# Design review: a minibinder for a Mesorhizobium primase/polymerase

The target was a bifunctional DNA primase/polymerase from an unclassified Mesorhizobium, possibly a single domain of it: MMNMLDGALLLATEHKFRVLPVKPPAWGGPSIGKVPLIKDWVRLATTNADQIEKWWSQWPDANIGIATGKESGIFVLDVDVATGGLESAQQLFRQSAWPKVPIVRTGSGGLHFYFGYDGSFPLRNSASELAPGLDVRCEGGYVVAPPSLHASGTRYEWTN

The starting design was an 87-residue minibinder: DLFNSKKNPEIQKEIFKALLVGRAKALDPAFAKSPEFEKVLEFFKKELKKLDKEAEEKGLSNEEKIKKIYKIFMKSIEKLLEAKKKQ

Modelled complex:
Amino acid sequence: MMNMLDGALLLATEHKFRVLPVKPPAWGGPSIGKVPLIKDWVRLATTNADQIEKWWSQWPDANIGIATGKESGIFVLDVDVATGGLESAQQLFRQSAWPKVPIVRTGSGGLHFYFGYDGSFPLRNSASELAPGLDVRCEGGYVVAPPSLHASGTRYEWTN
Amino acid sequence: DLFNSKKNPEIQKEIFKALLVGRAKALDPAFAKSPEFEKVLEFFKKELKKLDKEAEEKGLSNEEKIKKIYKIFMKSIEKLLEAKKKQ
């Protein structure tokens, strides 16, 4: 199993995603597993291996965030099953198959679809503006990435 | 509070454009840069402008606009897939 440091380095160096450390569920508290550990994370998320090694030396169990937007080259369609997101996604992609993009199964049983985005037009973060249970993560946002741990004890996993 | 707001047609237009471009890239990055895909994007933009005029003339609600934007998006996906097949 890949540890968190190795996961962060892979995302940053192989995929060129800007990563940030995120509070792990084991620390508890009201916002478990979804709070950035650094201030100014929109600016400070990075692909720099030395900085990533420093963060995960300080916080070995930190979850991994990917800052979405043009500098990572992606936006993410975040599908929340509990609020009807799977049905909404099926309607969006009803031309039979899921888009052939990277897909993560989230720890809560939802999905993240990773689409390319180069910033040639504006795209905001939004929650459920498109349809029930569909959020868009782009500029100013982030997503939790594999092999991060969800509060339920289930890991974020690439499905493809 | 942007995250608790009701559906916003302008935000939906941004998201649907992103989905069209992202889907084209996922099918074939070269197609996504092609004149054939650009025609699909121009169709999408033109139909949204027609909808804006209709909405102003008829006083369409945001929910009515959102439904029509979705139909324009679905038609644009059909055109995207047709354009890719002809390649």
């Amino acid at each position: 199993m890949m540890n968190m440091l190795d996961g962060a380095l892979l995302l940053a160096t192989e995929h060129k995603f800007r990563v940030l450390p995120v509070k792990p569920p084991a620390w508890g508290g009201p916002s478990i597993g979804k709070v950035p550990l650094i201030k100014d994370w929109v600016r400070l998320a990075t692909t720099n291996a030395d900085q990533i090694e420093k963060w995960w030396s300080q916080w070995p169990d930190a979850n991994i965030g990917i800052a979405t937007g043009k500098e990572s080259g992606i936006f993410v369609l975040d599908v929340d099953v509990a609020t009807g997101g799977l049905e909404s996604a099926q309607q969006l992609f009803r031309q039979s198959a899921w888009p052939k993009v990277p897909i993560v199964r989230t720890g809560s049983g939802g999905l993240h679809f990773y689409f390319g985005y180069d910033g040639s037009f504006p795209l905001r973060n939004s929650a459920s503006e498109l349809a029930p249970g569909l959020d868009v993560r782009c500029e100013g946002g982030y997503v939790v990435a594999p092999p991060s741990l969800h509060a339920s004890g289930t890991r974020y996993e690439w499905t493809n | 509070d942007l995250f608790n707001s009701k559906k916003n047609p302008e935000i939906q237009k941004e998201i649907f454009k992103a989905l069209l471009v992202g889907r084209a890239k996922a099918l074939d990055p070269a197609f996504a840069k092609s004149p054939e895909f650009e025609k699909v994007l121009e169709f999408f933009k033109k139909e949204l402008k027609k909808l804006d005029k209709e909405a102003e003339e008829k006083g369409l609600s945001n929910e009515e606009k959102i439904k029509k934007i979705y139909k324009i998006f679905m038609k644009s996906i059909e055109k995207l897939l047709e354009a890719k097949k002809k390649q």

The binder laid helix 1 across a hydrophobic patch formed by target F75, L92, F115, F121, L123, L130 and V136, with R124 and E129 at its edge. Binder helix 4 met target Q91, L92 and R94. All structures and outcomes here were computed, not measured. Each candidate mutated the working design, the best binder up to that point.

## 1. R23K

Binder R23, in helix 1, rested against target P99. Set against the working design, the R23K variant came out behind in predicted affinity. It could not be placed reliably, so contacts offered no explanation, and R23 stayed.

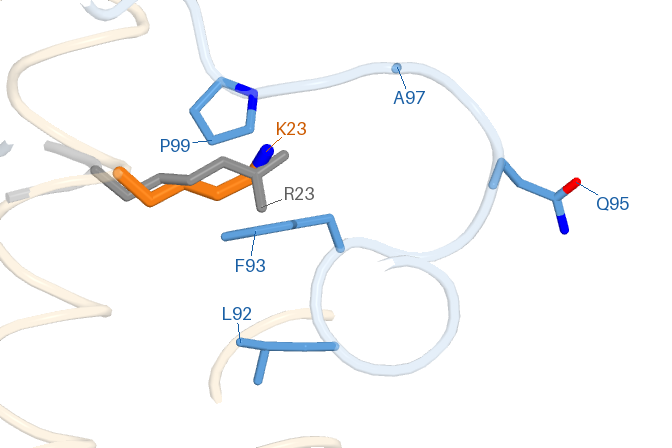
R23K near target L92, F93 and P99, with the old side chain gray, the new one orange and target residues blue. Here and below, any dashes link polar atoms that lie close in one sampled model; the text goes by what most predictions agree on, which may be fewer bonds.

## 2. A18V and M74L

Binder A18, in helix 1, sat against target F75, F121 and L123, while M74 in helix 4 touched target R94. Together, A18V and M74L were expected to weaken the complex greatly, and were dropped. The pose was uncertain. Branched valine may have crowded the alanine's niche, but M74L could also have contributed.

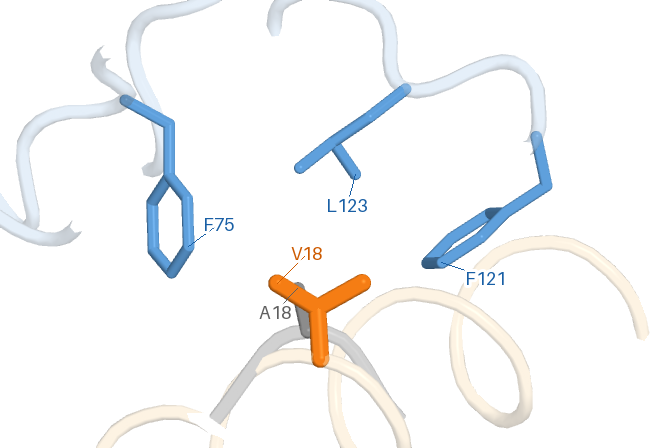
A18V beside target F75, F121 and L123.

## 3. L19Y and I77L

Binder L19, in helix 1, nestled against target F75, L92 and F115; I77 in helix 4 had no consistent partner. The L19Y/I77L variant's modelled affinity was far lower than the working design's, and it was discarded. No dependable pose emerged. Tyrosine's bulk and hydroxyl may have suited this oily patch poorly, though it was not tested alone.

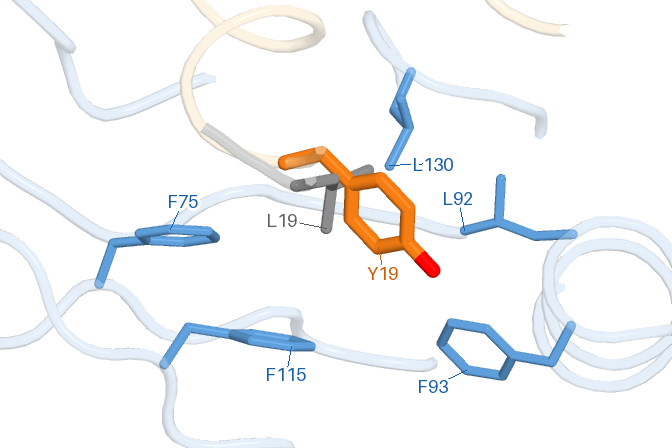
L19Y among target F75, L92, F93 and F115.

## 4. A18D and L81I

This candidate changed binder A18, beside the target's two phenylalanines and L123, and helix 4's L81, which grazed target Q95. Against the working design, A18D with L81I was predicted to make a much poorer binder. Neither was kept, and the binding mode was unresolved. Burying a carboxylate among hydrophobic groups is usually costly, making A18D a plausible but unproven cause.

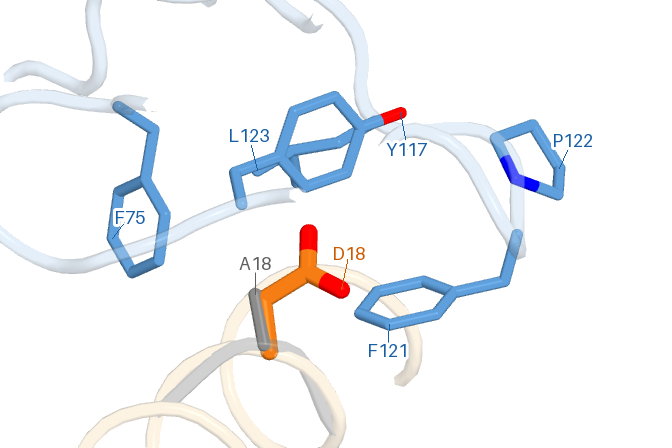
A18D laid onto the earlier design's pose, near target F75, F121 and L123.

## 5. E78N and L81S

Binder E78 and L81, both in helix 4, only brushed target Q95. Our model estimated that E78N with L81S sharply diminished binding, so both were rejected. The complex was poorly defined, and such faint starting contacts did not explain the loss. Asparagine and serine favor helices less than the residues they replaced, which may have mattered.

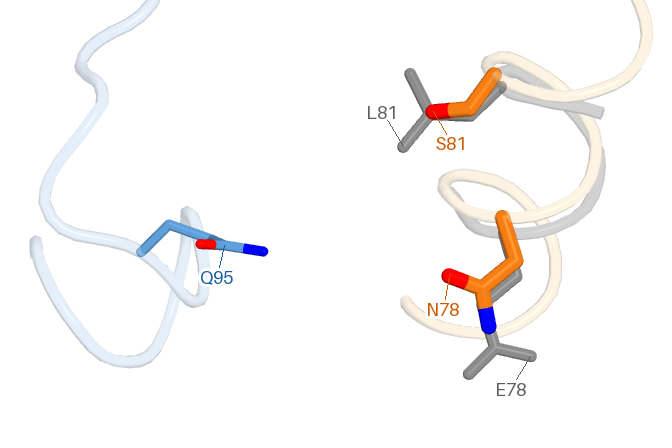
E78N and L81S near target Q95.

## 6. A18I and K25D

Binder A18 faced target F75, F121 and L123, and K25, further along helix 1, skimmed target G116, Y117 and D118. The predicted affinity of the A18I/K25D variant fell far behind the working design's, which stood. Without a trustworthy pose, two explanations remained open: isoleucine may have been too bulky, or the new aspartate may have repelled target D118.

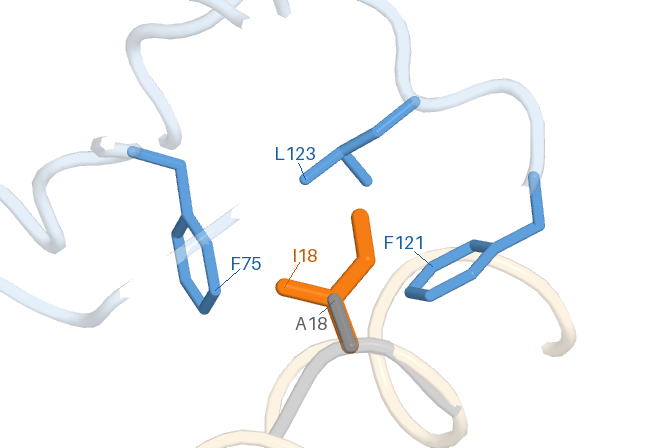
A18I laid onto the earlier design's pose, beside target F75, F121 and L123.

## 7. R23K and A26L

Binder R23 touched target P99, and A26, a helical turn away, lay lightly against target K100 and V101. R23K with A26L was expected to weaken the complex substantially and was set aside. Its placement was uncertain. The predicted loss exceeded that for R23K alone, suggesting that leucine added a penalty, perhaps through crowding.

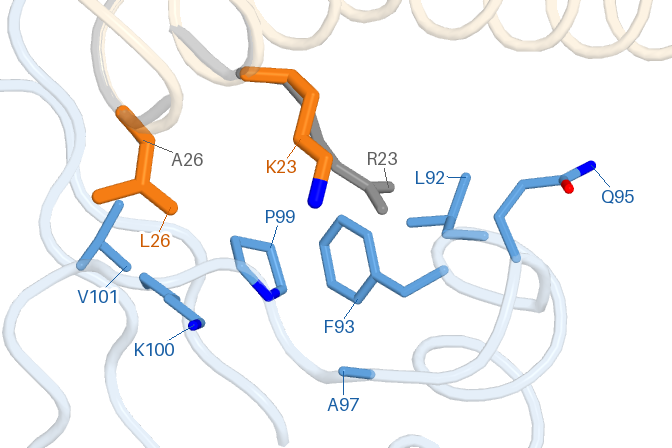
R23K and A26L laid onto the earlier design's pose, near target P99, K100 and V101.

## 8. R23E

This mutation reversed the charge of binder R23, the neighbor of target P99. The R23E variant's computed affinity was higher, and it became the working design. The glutamate leaned on target F93 and hydrogen-bonded to S96. A hydrogen-bond acceptor with a negative charge probably suited this loop, which carries target R94 and K100, better than arginine or lysine did.

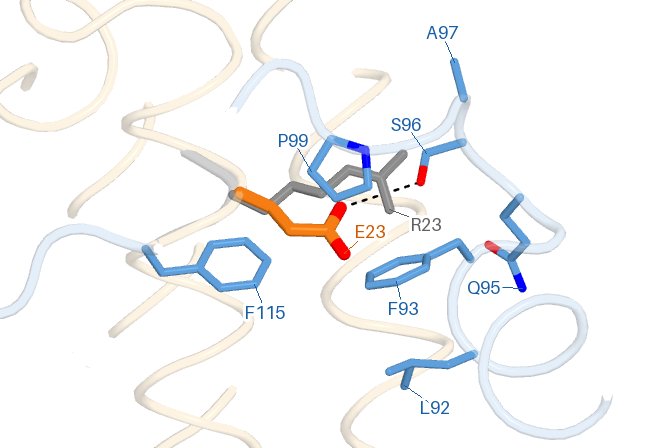
R23E near target F93, S96 and P99.

## 9. F3L and N8A

In the binder's N-terminal loop, F3 lay on target L130 and A131, and N8 made a backbone hydrogen bond to target E129. F3L with N8A was predicted to leave a far poorer binder than the working design, and was not retained. No convincing pose was found. The smaller side chains may have loosened the loop's hold, but their effects could not be separated.

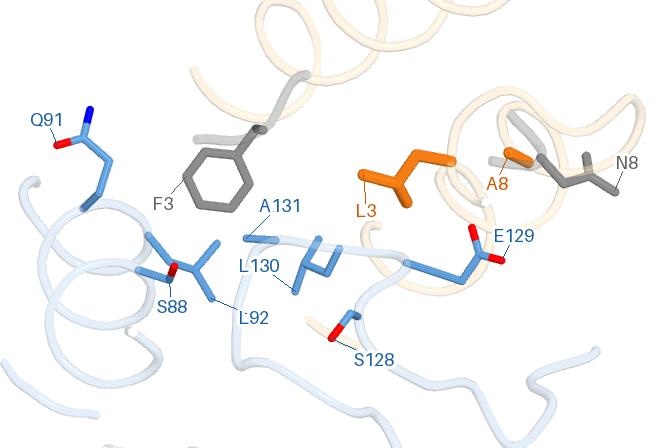
F3L and N8A laid onto the earlier design's pose, near target E129, L130 and A131.

## 10. I11Y and K17F

In helix 1, binder I11 touched target E129, and K17 lay along target F121. Our model estimated that I11Y with K17F greatly boosted binding, and both joined R23E in the working design.

Y11 kept the E129 contact and reached target S126, packing against it and forming a hydrogen bond. F17 met target F121, presumably offering it a better hydrophobic partner than lysine had. Elsewhere, binder L2 and F16 gained target L92, and L19 gained F93. Binder N8 lost its bond to E129, while M74 and L81 left target Q95 and S96, respectively. Neither mutation could be credited alone.

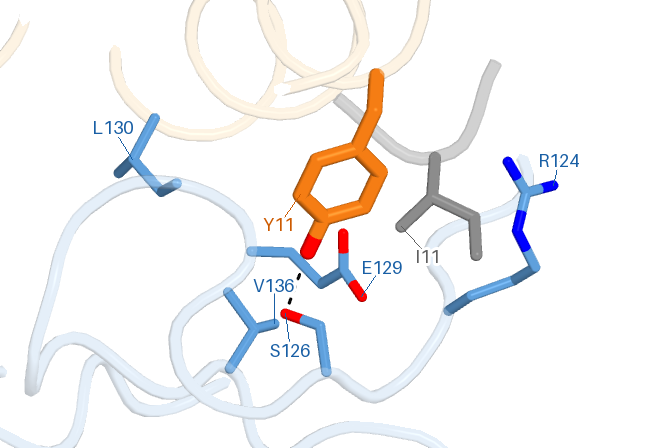
I11Y near target R124, S126 and E129.

## 11. E23S

In the updated complex, binder E23 lay against target P99, V101 and F115 and hydrogen-bonded to the K100 backbone. The E23S variant came out far behind in predicted affinity, so glutamate stayed.

Serine scarcely reached target F115. Binder F73 gained target L92, but L2 lost it, L19 left F93, and the backbone bond between binder G22 and target G116 disappeared. Serine was probably too short to replace glutamate's packing and hydrogen bonding.

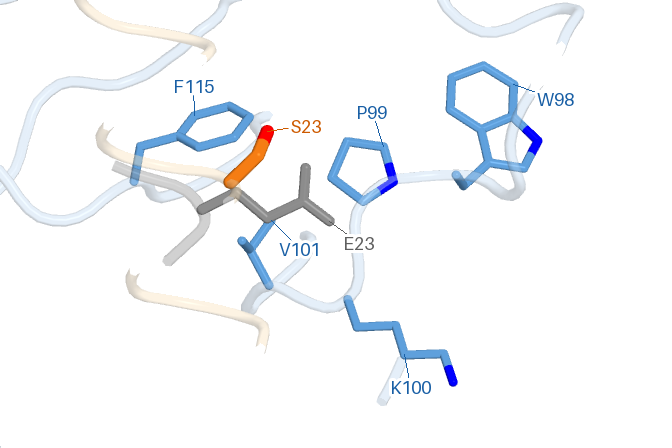
E23S near target P99, K100, V101 and F115.

## 12. Y70S

Binder Y70, in helix 4, hydrogen-bonded to the backbone of target Q91 and L92 and rested on L92. Y70S was expected to weaken the complex severely and was rejected. Serine made no lasting contact, and binder L2, M74 and L81 lost target L92, A97 and K100, respectively. Tyrosine's ring likely held its hydroxyl at a distance serine could not span, anchoring helix 4.

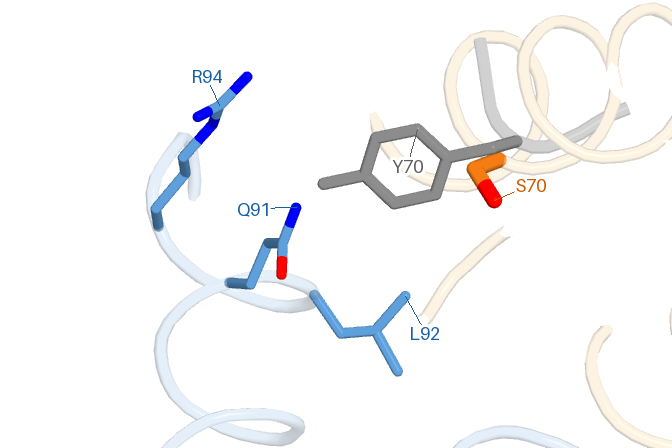
Y70S near target Q91, L92 and R94.

## 13. Y11H and A18M

Binder Y11 hydrogen-bonded to target S126 and touched E129, while A18 still sat against target F75, F121 and L123. The modelled affinity of the Y11H/A18M variant was much lower, and the working design was unchanged. The pose was unreliable. Histidine may have fallen short of S126, or methionine may have overfilled the space at position 18.

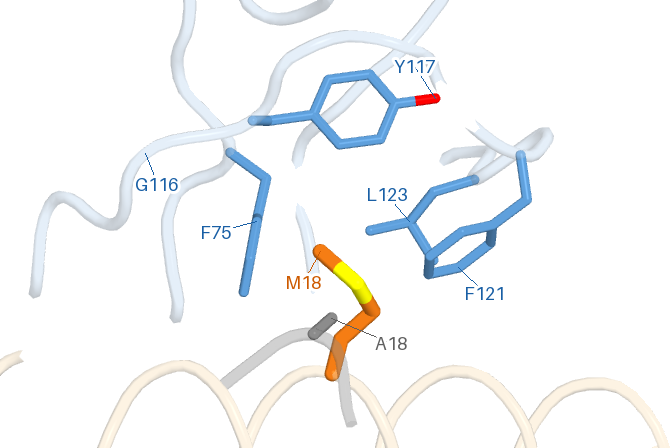
A18M near target F75, F121 and L123.

## 14. F17I

Binder F17 lay against target F121. Against the working design, F17I was predicted to make a far poorer binder, so phenylalanine was retained. Isoleucine held no stable contact and the binder shifted. Binder E14 lost its salt bridge to target R124, L2 left L92, and M74 left A97. Hydrophobicity alone appeared insufficient here; the ring's reach and flat face probably mattered.

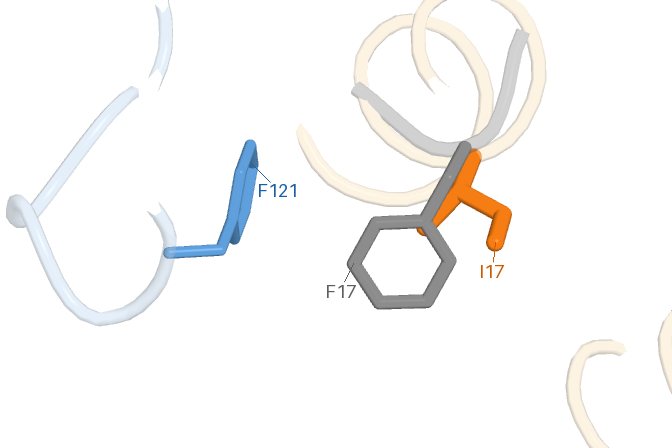
F17I beside target F121.

## 15. A18V and A26E

Binder A18 occupied its niche by target F75, F121 and L123, and A26 now rested on target V101. Our model estimated that A18V with A26E greatly diminished binding, and both were dropped. The complex could not be modelled with confidence. Each mutation enlarged an alanine at a hydrophobic contact, so either could have caused crowding.

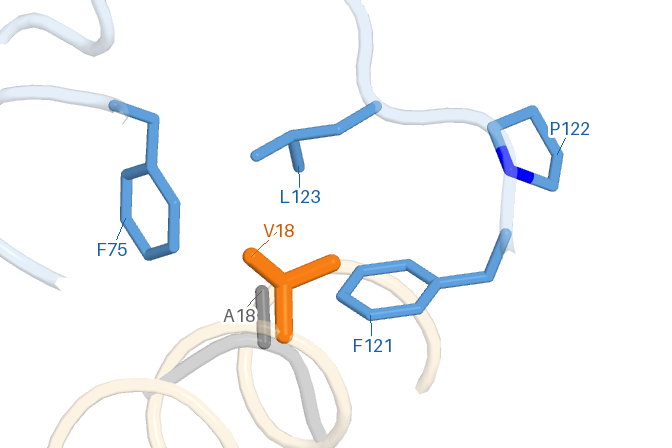
A18V laid onto the earlier design's pose, beside target F75, F121 and L123.

## 16. Y11T and E23L

Binder Y11 engaged target S126 and E129, while E23 touched target P99, V101 and F115 and bonded to the K100 backbone. The Y11T/E23L variant came out behind in predicted affinity and was not adopted.

T11 touched only target E129, and L23 lay on F93 and P99. Binder N8 and M74 gained backbone bonds to target E129 and Q95, and F73 gained L92. However, E14's salt bridge disappeared, as did the contacts of L2 with L92 and L19 with F93. Losing the hydrogen bonds at positions 11 and 23 probably outweighed the gains.

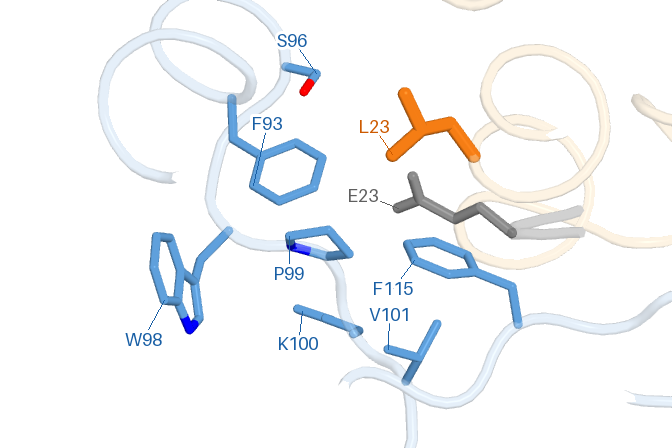
E23L near target F93, P99, K100 and F115.

## The final design

The best design was candidate 10, carrying I11Y, K17F and R23E: DLFNSKKNPEYQKEIFFALLVGEAKALDPAFAKSPEFEKVLEFFKKELKKLDKEAEEKGLSNEEKIKKIYKIFMKSIEKLLEAKKKQ

Its interface was modelled with confidence, and its predicted binding was far stronger than the starting design's.

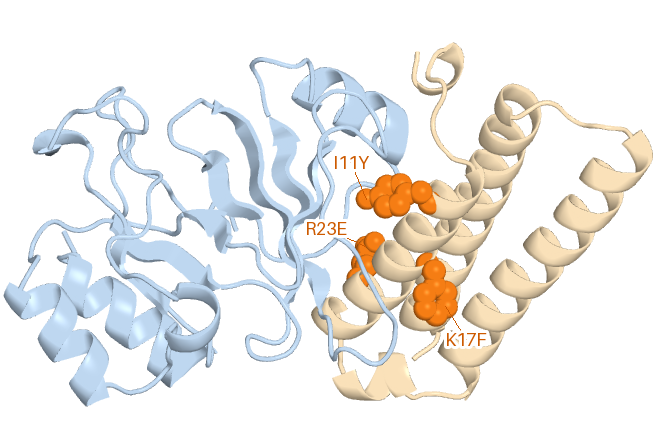
The final complex, with the target pale blue, the binder pale orange and side chains that differ from the start as orange spheres.

## What this target wants from a binder

The predictions favored a hydrophobic face on helix 1: binder I15 and F16 against target L130, L19 against F75, F93 and F115, and an aromatic ring at position 17 against F121. They also favored alanine at 18 and 26. Every larger replacement there fared much worse, although always alongside a second mutation.

Around that core, the predictions favored side chains long enough to reach polar partners: tyrosine at 11 for target S126, glutamate at 23 for the loop around K100, and tyrosine at 70 for the Q91 and L92 backbone. The final model also had salt bridges from binder E14 to target R124 and from K25 to D118, plus a backbone bond from binder G22 to target G116.

The clearest things to avoid, on single-mutation predictions, were a positive charge at 23, serine at 23 or 70, and isoleucine at 17. Paired mutations also argued, less directly, for leaving the N-terminal loop and the lightly contacting end of helix 4 intact.